Q: The target is a helix-turn-helix transcriptional regulator from Nocardioides: MPETAPPTTPQASSTGAPTDGSTASTLALSAREAQVIGLIVQGLSNDEIAATVFLSINSVKTYIRTAYRKIGVTRRAQAVVWGMTHGFAPDQGNGSRPD

The starting nanobody, numbered sequentially along its chain, is: QLQLVESGGGLVQPGGSLRLSCAASGFWFMIFKHAWVRQPHGKGLEYIATINLDGSNTVYSDSVKGRFTISRDNAKNTLYLQMNSLKPEDTAMYYCARLAFRGKKLELEYKGQGTQVTVSS

Predicted complex (target, then binder):
């Protein structure tokens, strides 16, 4: 039986940034910033992101702010569009994209 | 191109151990939750372990809890499953899976071709 996605206690030391694959991004998104953008593209709210990555809501907001500056957007919808065109989109299989 | 490639399966005696690996490529491994799922012959898929984006949270099915350990190395784009105290009931095709949220529900999005694990004396 799959038990999807309940959150548990955070762990402090898990980082792993991708290091190549995109020369169009001279922006160095941190591992956390990339994770937060990915979850925004997947349609999660800030509270849901915080629960998923075990961060405070204030930390999530900070990562959103710094990620938006690095990718050159100011609004959430713009961040979703950016992510869709930069490899952050989930598979669209037989279903429609999340909006 | 998105790929998930499992390895490390094989034939092992009851009580033995195996370590499965899954090499991910063609996507940002570290921004997704991942899982190991298995399919015993003639049965449906069973989720056995899930892991959070940074490895800080893991969830196991009751059938493997205490015997299996899921882990990930985001720097190497690799997911692992350490399987100890193997039983004949663990015989199955084992798949590495990428999970994604869809309408607030976490769903299996991709799985690899799998690696066979056979536990038999």

A: All the structures and binding effects discussed here come from computation, not measurement.

Q: What does W28I do to the nanobody?

A: It makes a far better predicted binder, which becomes the template for further substitutions. Tryptophan lies against the target's A34 and F88, whereas isoleucine meets G87 and F88. The binder shifts, and its I31 gains a backbone hydrogen bond to target Q42, so the smaller side chain may let it settle more snugly.

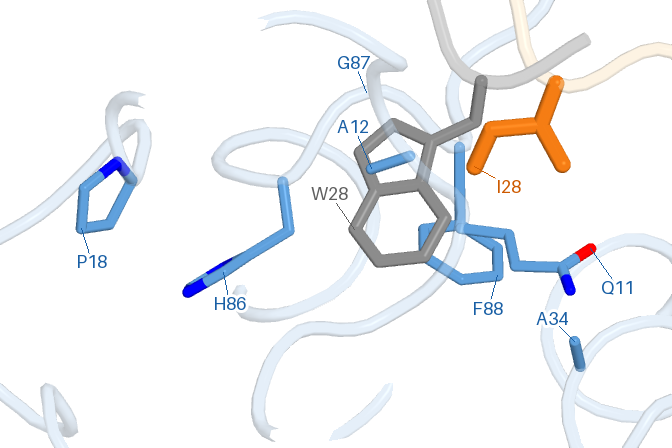
W28I near target A34, G87 and F88, with the old side chain gray, the new one orange and target residues blue. Here and below, any dashes link polar atoms that lie close in one sampled model; the text follows the consensus of the predictions, so the two can differ.

Q: What about A100Q with E109Y?

A: The pair is computed to be unfavorable. Glutamine reaches target P90, but tyrosine gives up that contact and the hydrogen bond to the backbone of target D91. The binder also moves, breaking the salt bridge from its K104 to target E48. Either substitution could be responsible.

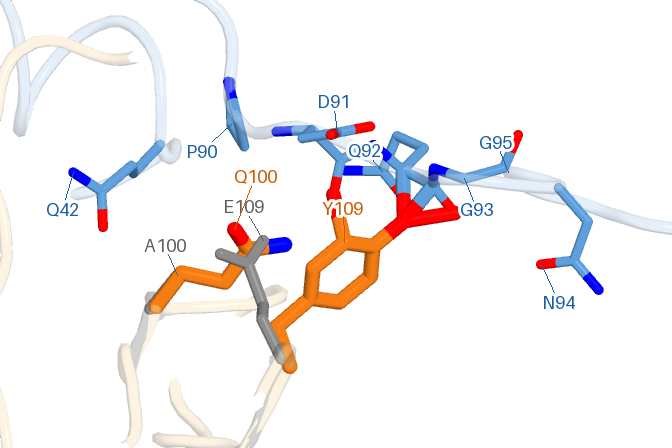
A100Q and E109Y near target Q42, P90 and D91, with the old binder overlaid on the new pose.

Q: And M30I with N57H?

A: This mutant is predicted to bind better and becomes the template. Position 30 still touches target A31 and hydrogen-bonds through its backbone to Q35, while position 57 still rests on target F54. These unchanged contacts leave the gain unexplained.

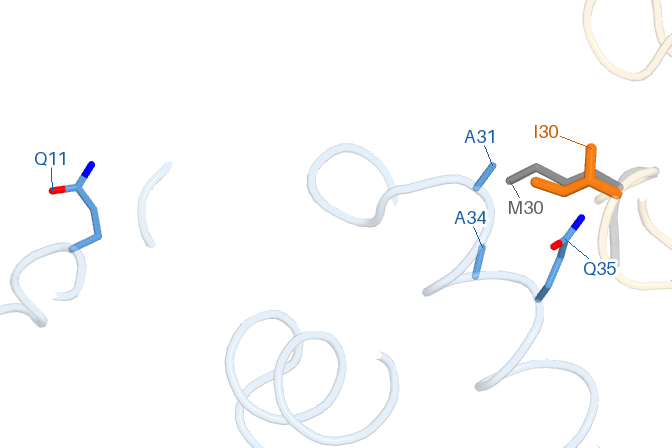
M30I beside target A31, A34 and Q35.

Q: How do N52F and L53F fare together?

A: They give a far poorer predicted binder. Both rings add contacts with target T52 and V53, but the pose changes, and binder I31 and F32 lose their hold on target Q42. The extra bulk may lever the neighboring loop out of place.

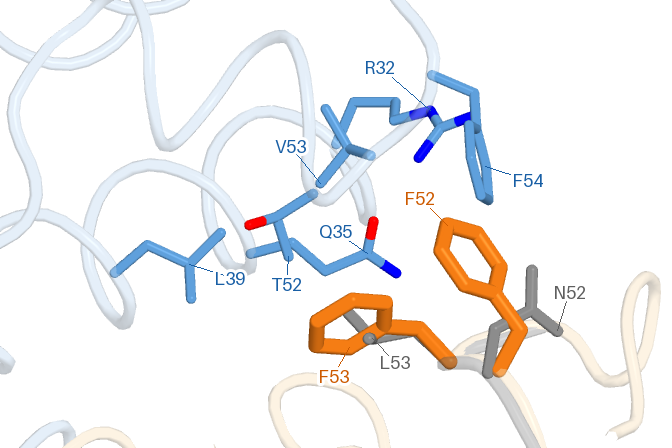
N52F and L53F near target L39, T52, V53 and F54, with the old binder overlaid on the new pose.

Q: What happens with G103A?

A: Predicted binding is about the same, and the template keeps glycine. It only grazes target L44, and alanine finds no lasting partner, so the added methyl seems to have little to do.

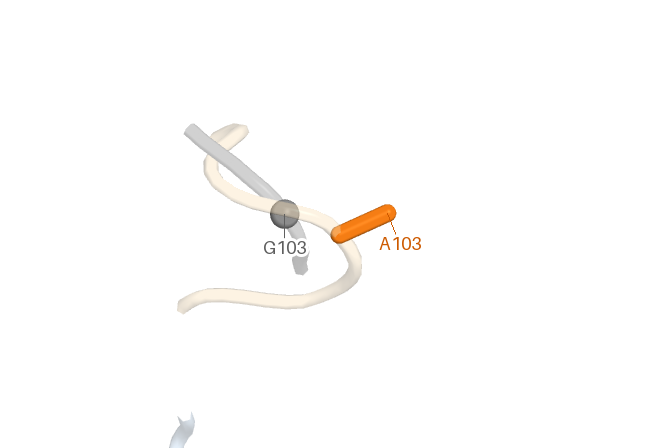
G103A, with the old binder overlaid on the new pose and no target residue near enough to draw.

Q: What about I30L with L53P?

A: That mutant is predicted to bind far worse, and it cannot be placed reliably on the target. In the template, I30 meets target A31, and L53 covers target Q35 and L39. Proline might distort its loop, but its effect cannot be separated from leucine's.

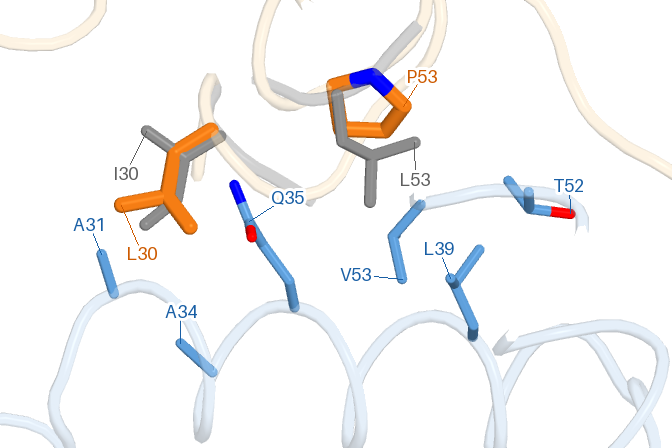
I30L and L53P overlaid on the template's pose, near target A31, Q35 and L39.

Q: And I31V with A100I?

A: The result is a poorer predicted binder. Valine keeps the partners of I31, and I100 presses against target Q42 and P90, which alanine only brushes. However, the binder shifts, its F32 leaving target P90 and its E109 no longer resting against D91. Crowding around P90 is one possible cause.

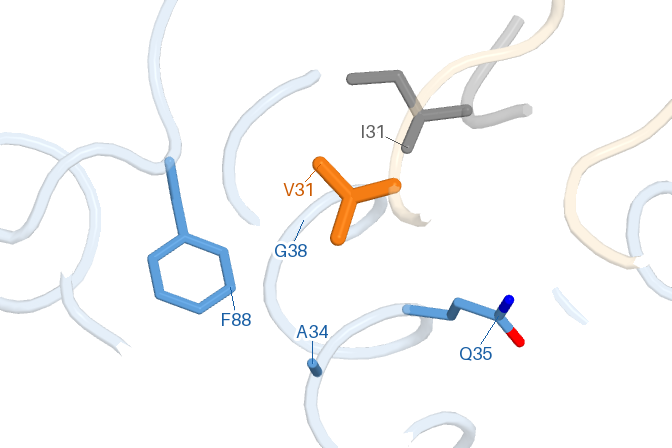
I31V among target A34, Q35, G38 and F88.

Q: What comes of I30A with E109A?

A: They are computed to be unfavorable together. A30 keeps the backbone hydrogen bond to target Q35 but no longer reaches A31, while A109 loses target P90 and D91. This mutant alone cannot show which loss matters.

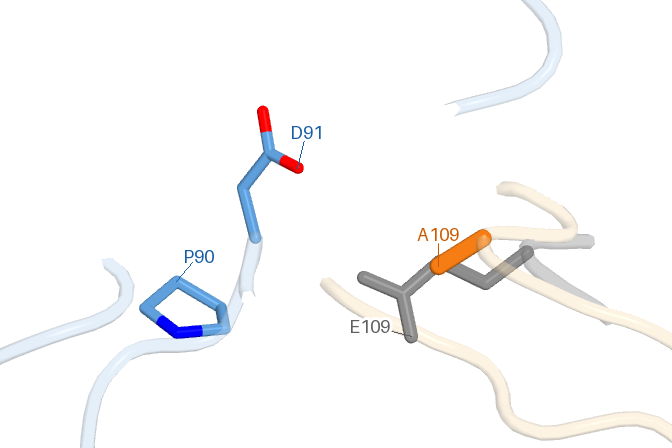
E109A beside target P90 and D91.

Q: How does I28F compare with the template?

A: It is predicted to bind worse. The ring keeps target F88 and adds P18, T23 and G87, so more contact is no guarantee of improvement. Since isoleucine also outperforms tryptophan, this site appears to prefer a compact aliphatic side chain to an aromatic one.

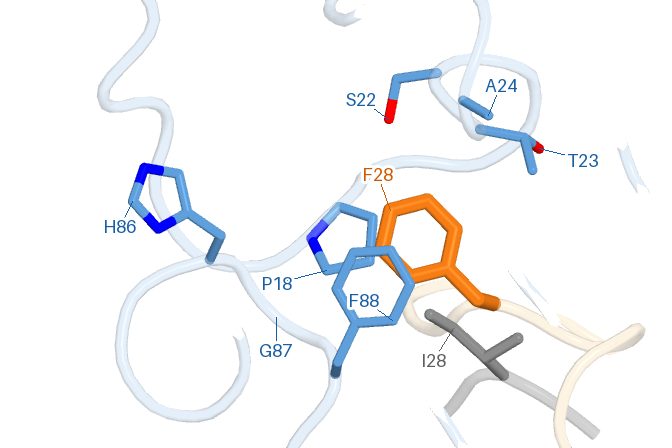
I28F near target P18, T23, G87 and F88.

Q: And N52Y?

A: This is a poorer predicted binder. Tyrosine lies against target T52 and F54, which asparagine scarcely reaches, but binder F101 loses its own contact with T52. As the N52F mutant also suggests, a ring here may disturb more useful interactions.

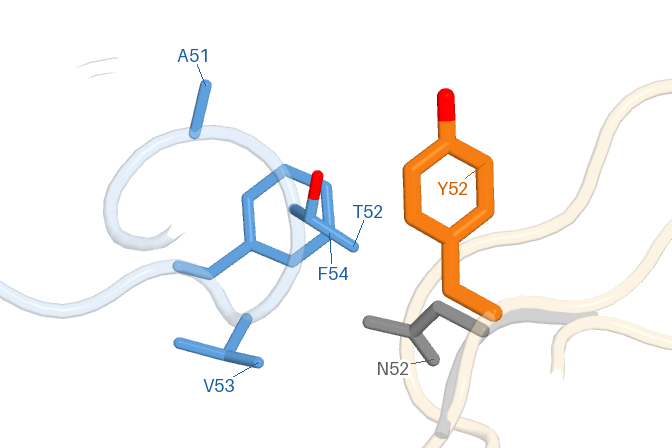
N52Y near target T52, V53 and F54.

Q: What do R98G and R102K do?

A: They are computed to be highly unfavorable, leaving no dependable model of the complex. Both arginines merely skim the target's stretch from A89 to G93, so direct contacts do not account for this. Glycine might loosen the binder loop carrying F101 and K104, although neither substitution is isolated.

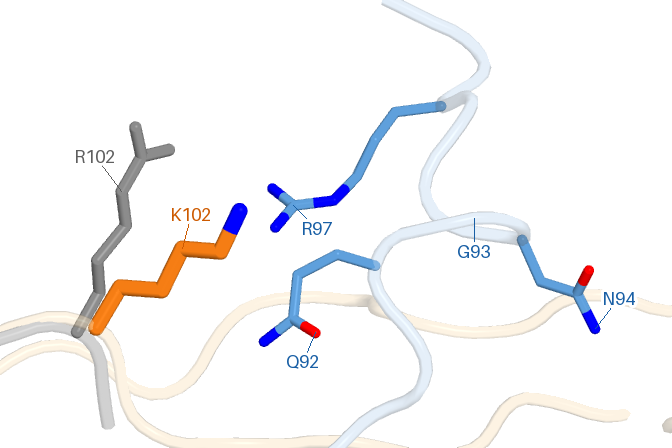
R102K near target Q92, G93 and N94.

Q: What about H57N with E109D?

A: Predicted binding holds about level, and the template stays. Asparagine touches target F54 as histidine does. Aspartate preserves glutamate's contacts with target P90 and D91, though its negative charge sits close to that of D91. Binder A100 gains contact with P90, so small effects may cancel.

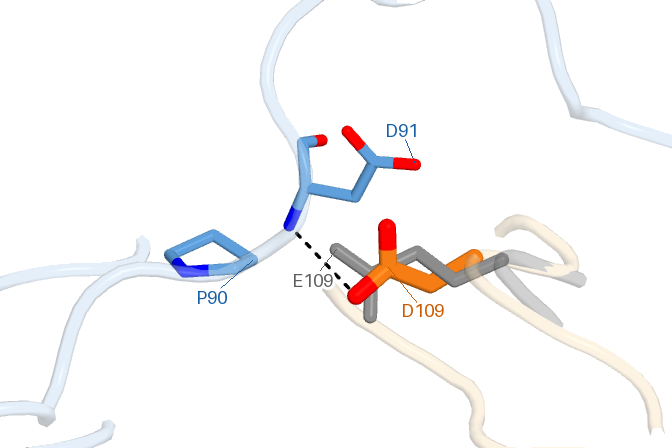
E109D beside target P90 and D91.

Q: And E109S?

A: It yields a better predicted binder and is carried into the template. Glutamate touches target P90 and D91 and hydrogen-bonds to the D91 backbone, whereas serine makes no persistent contact, and the pose adjusts. Removing a negative charge near D91 may outweigh the lost interactions. Tyrosine and alanine remove it too, but each comes with another substitution that could mask a benefit.

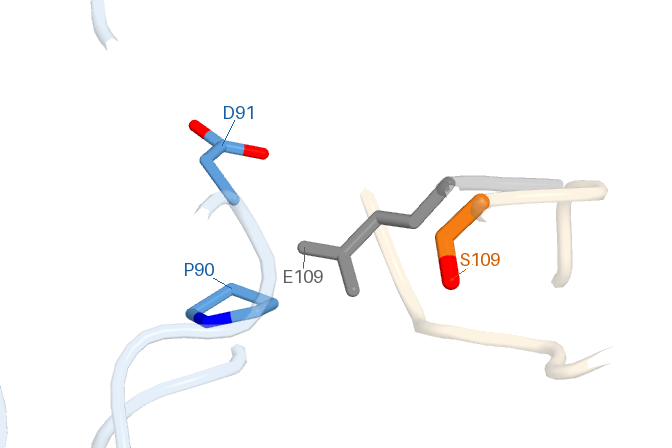
E109S beside target P90 and D91.

Q: What does K105R do?

A: It is computed to be roughly neutral and is not kept. Neither side chain engages the target steadily. The salt bridge from binder K104 to target E48 disappears, hinting that this bridge alone is not decisive.

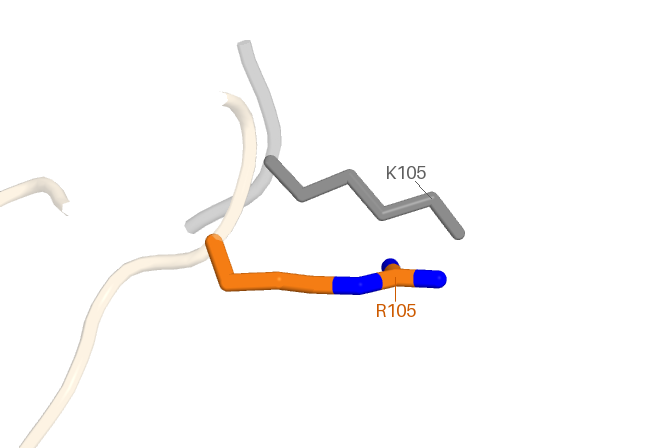
K105R, with no target residue near enough to draw.

Q: How about I28N with K104D?

A: This mutant is predicted to bind worse. Polar asparagine largely loses isoleucine's contact with target G87 and F88. Aspartate forfeits lysine's hydrogen bond to the target's G43 backbone and its salt bridge to E48, whose charge it now shares. The pose shifts, and both substitutions plausibly contribute.

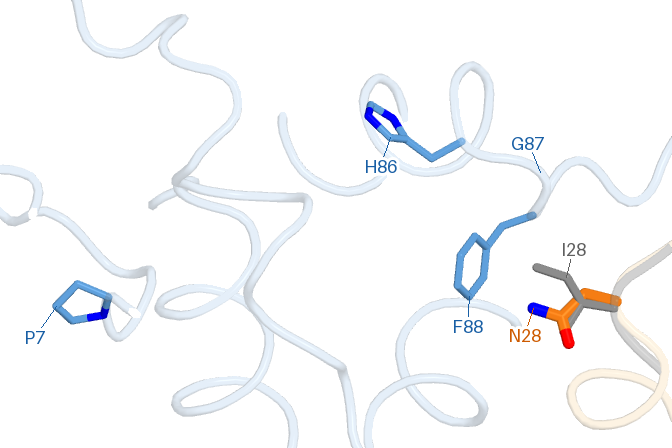
I28N near target H86, G87 and F88.

Q: And H57A?

A: Predicted binding is essentially unchanged, so histidine stays. The binder moves, and even alanine touches target F54. This tolerance suggests that M30I supplies the earlier gain from M30I with N57H, though no mutant tests it alone.

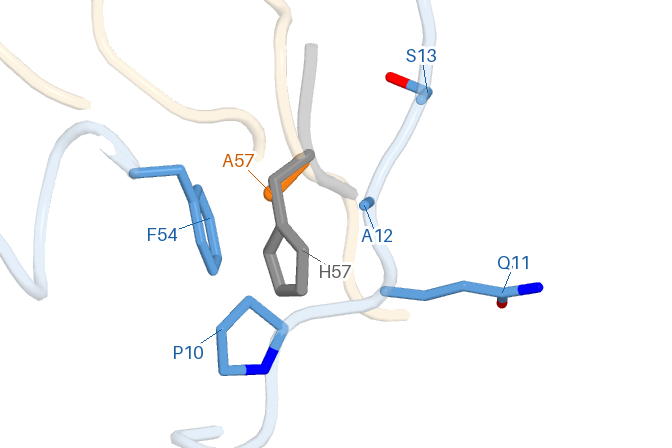
H57A near target Q11 and F54, with the old binder overlaid on the new pose.

Q: What about I31L with F32W?

A: Together they make a far poorer predicted binder, with no trustworthy placement on the target. In the template, I31 fits against target A34, G38 and F88, and F32 against Q42 and P90. Different branching, a larger ring or both may spoil that fit.

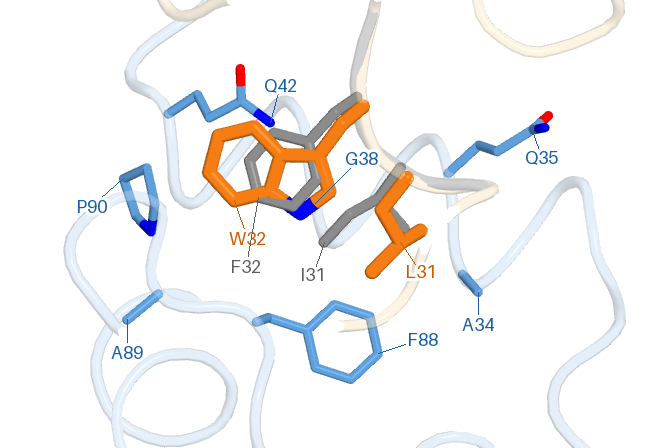
I31L and F32W overlaid on the template's pose, near target A34, G38, Q42, F88 and P90.

Q: Which design comes out best overall?

A: The one carrying W28I, M30I, N57H and E109S, which is predicted to bind far better than the start and has a confidently modelled interface: QLQLVESGGGLVQPGGSLRLSCAASGFIFIIFKHAWVRQPHGKGLEYIATINLDGSHTVYSDSVKGRFTISRDNAKNTLYLQMNSLKPEDTAMYYCARLAFRGKKLELSYKGQGTQVTVSS

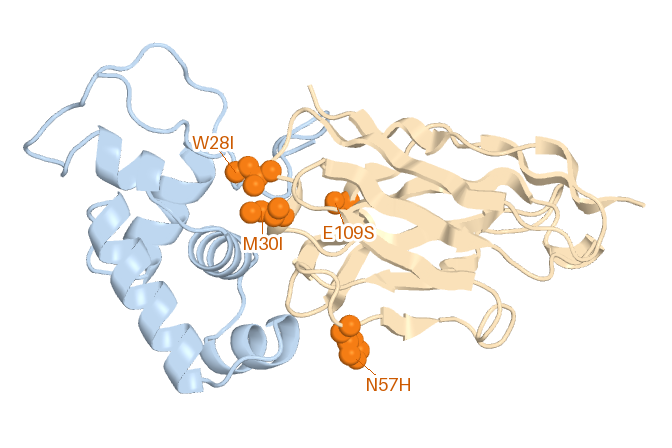
The final complex, with the target pale blue, the binder pale orange and side chains that differ from the start as orange spheres.

Q: So what does this target want from a binder?

A: The predictions favor hydrophobic side chains of the appropriate size along the target helix from A31 to Q42 and the loop from G87 to P90. On the binder, that means isoleucines at 28, 30 and 31, leucine at 53, and phenylalanines at 32 and 101, supported by backbone hydrogen bonds to target Q35 and Q42. Complementary charges accompany these, with binder D54 facing target R32 and binder K104 facing target E48. Binder position 57 is tolerant, and serine is preferred to an acid at 109.

They disfavor aromatic rings at binder positions 28 and 52, even when those add contacts. On the less certain evidence of paired substitutions, they also argue against enlarging 32 or 100, placing proline or phenylalanine at 53, reversing the charge at 104, or replacing the arginines at 98 and 102.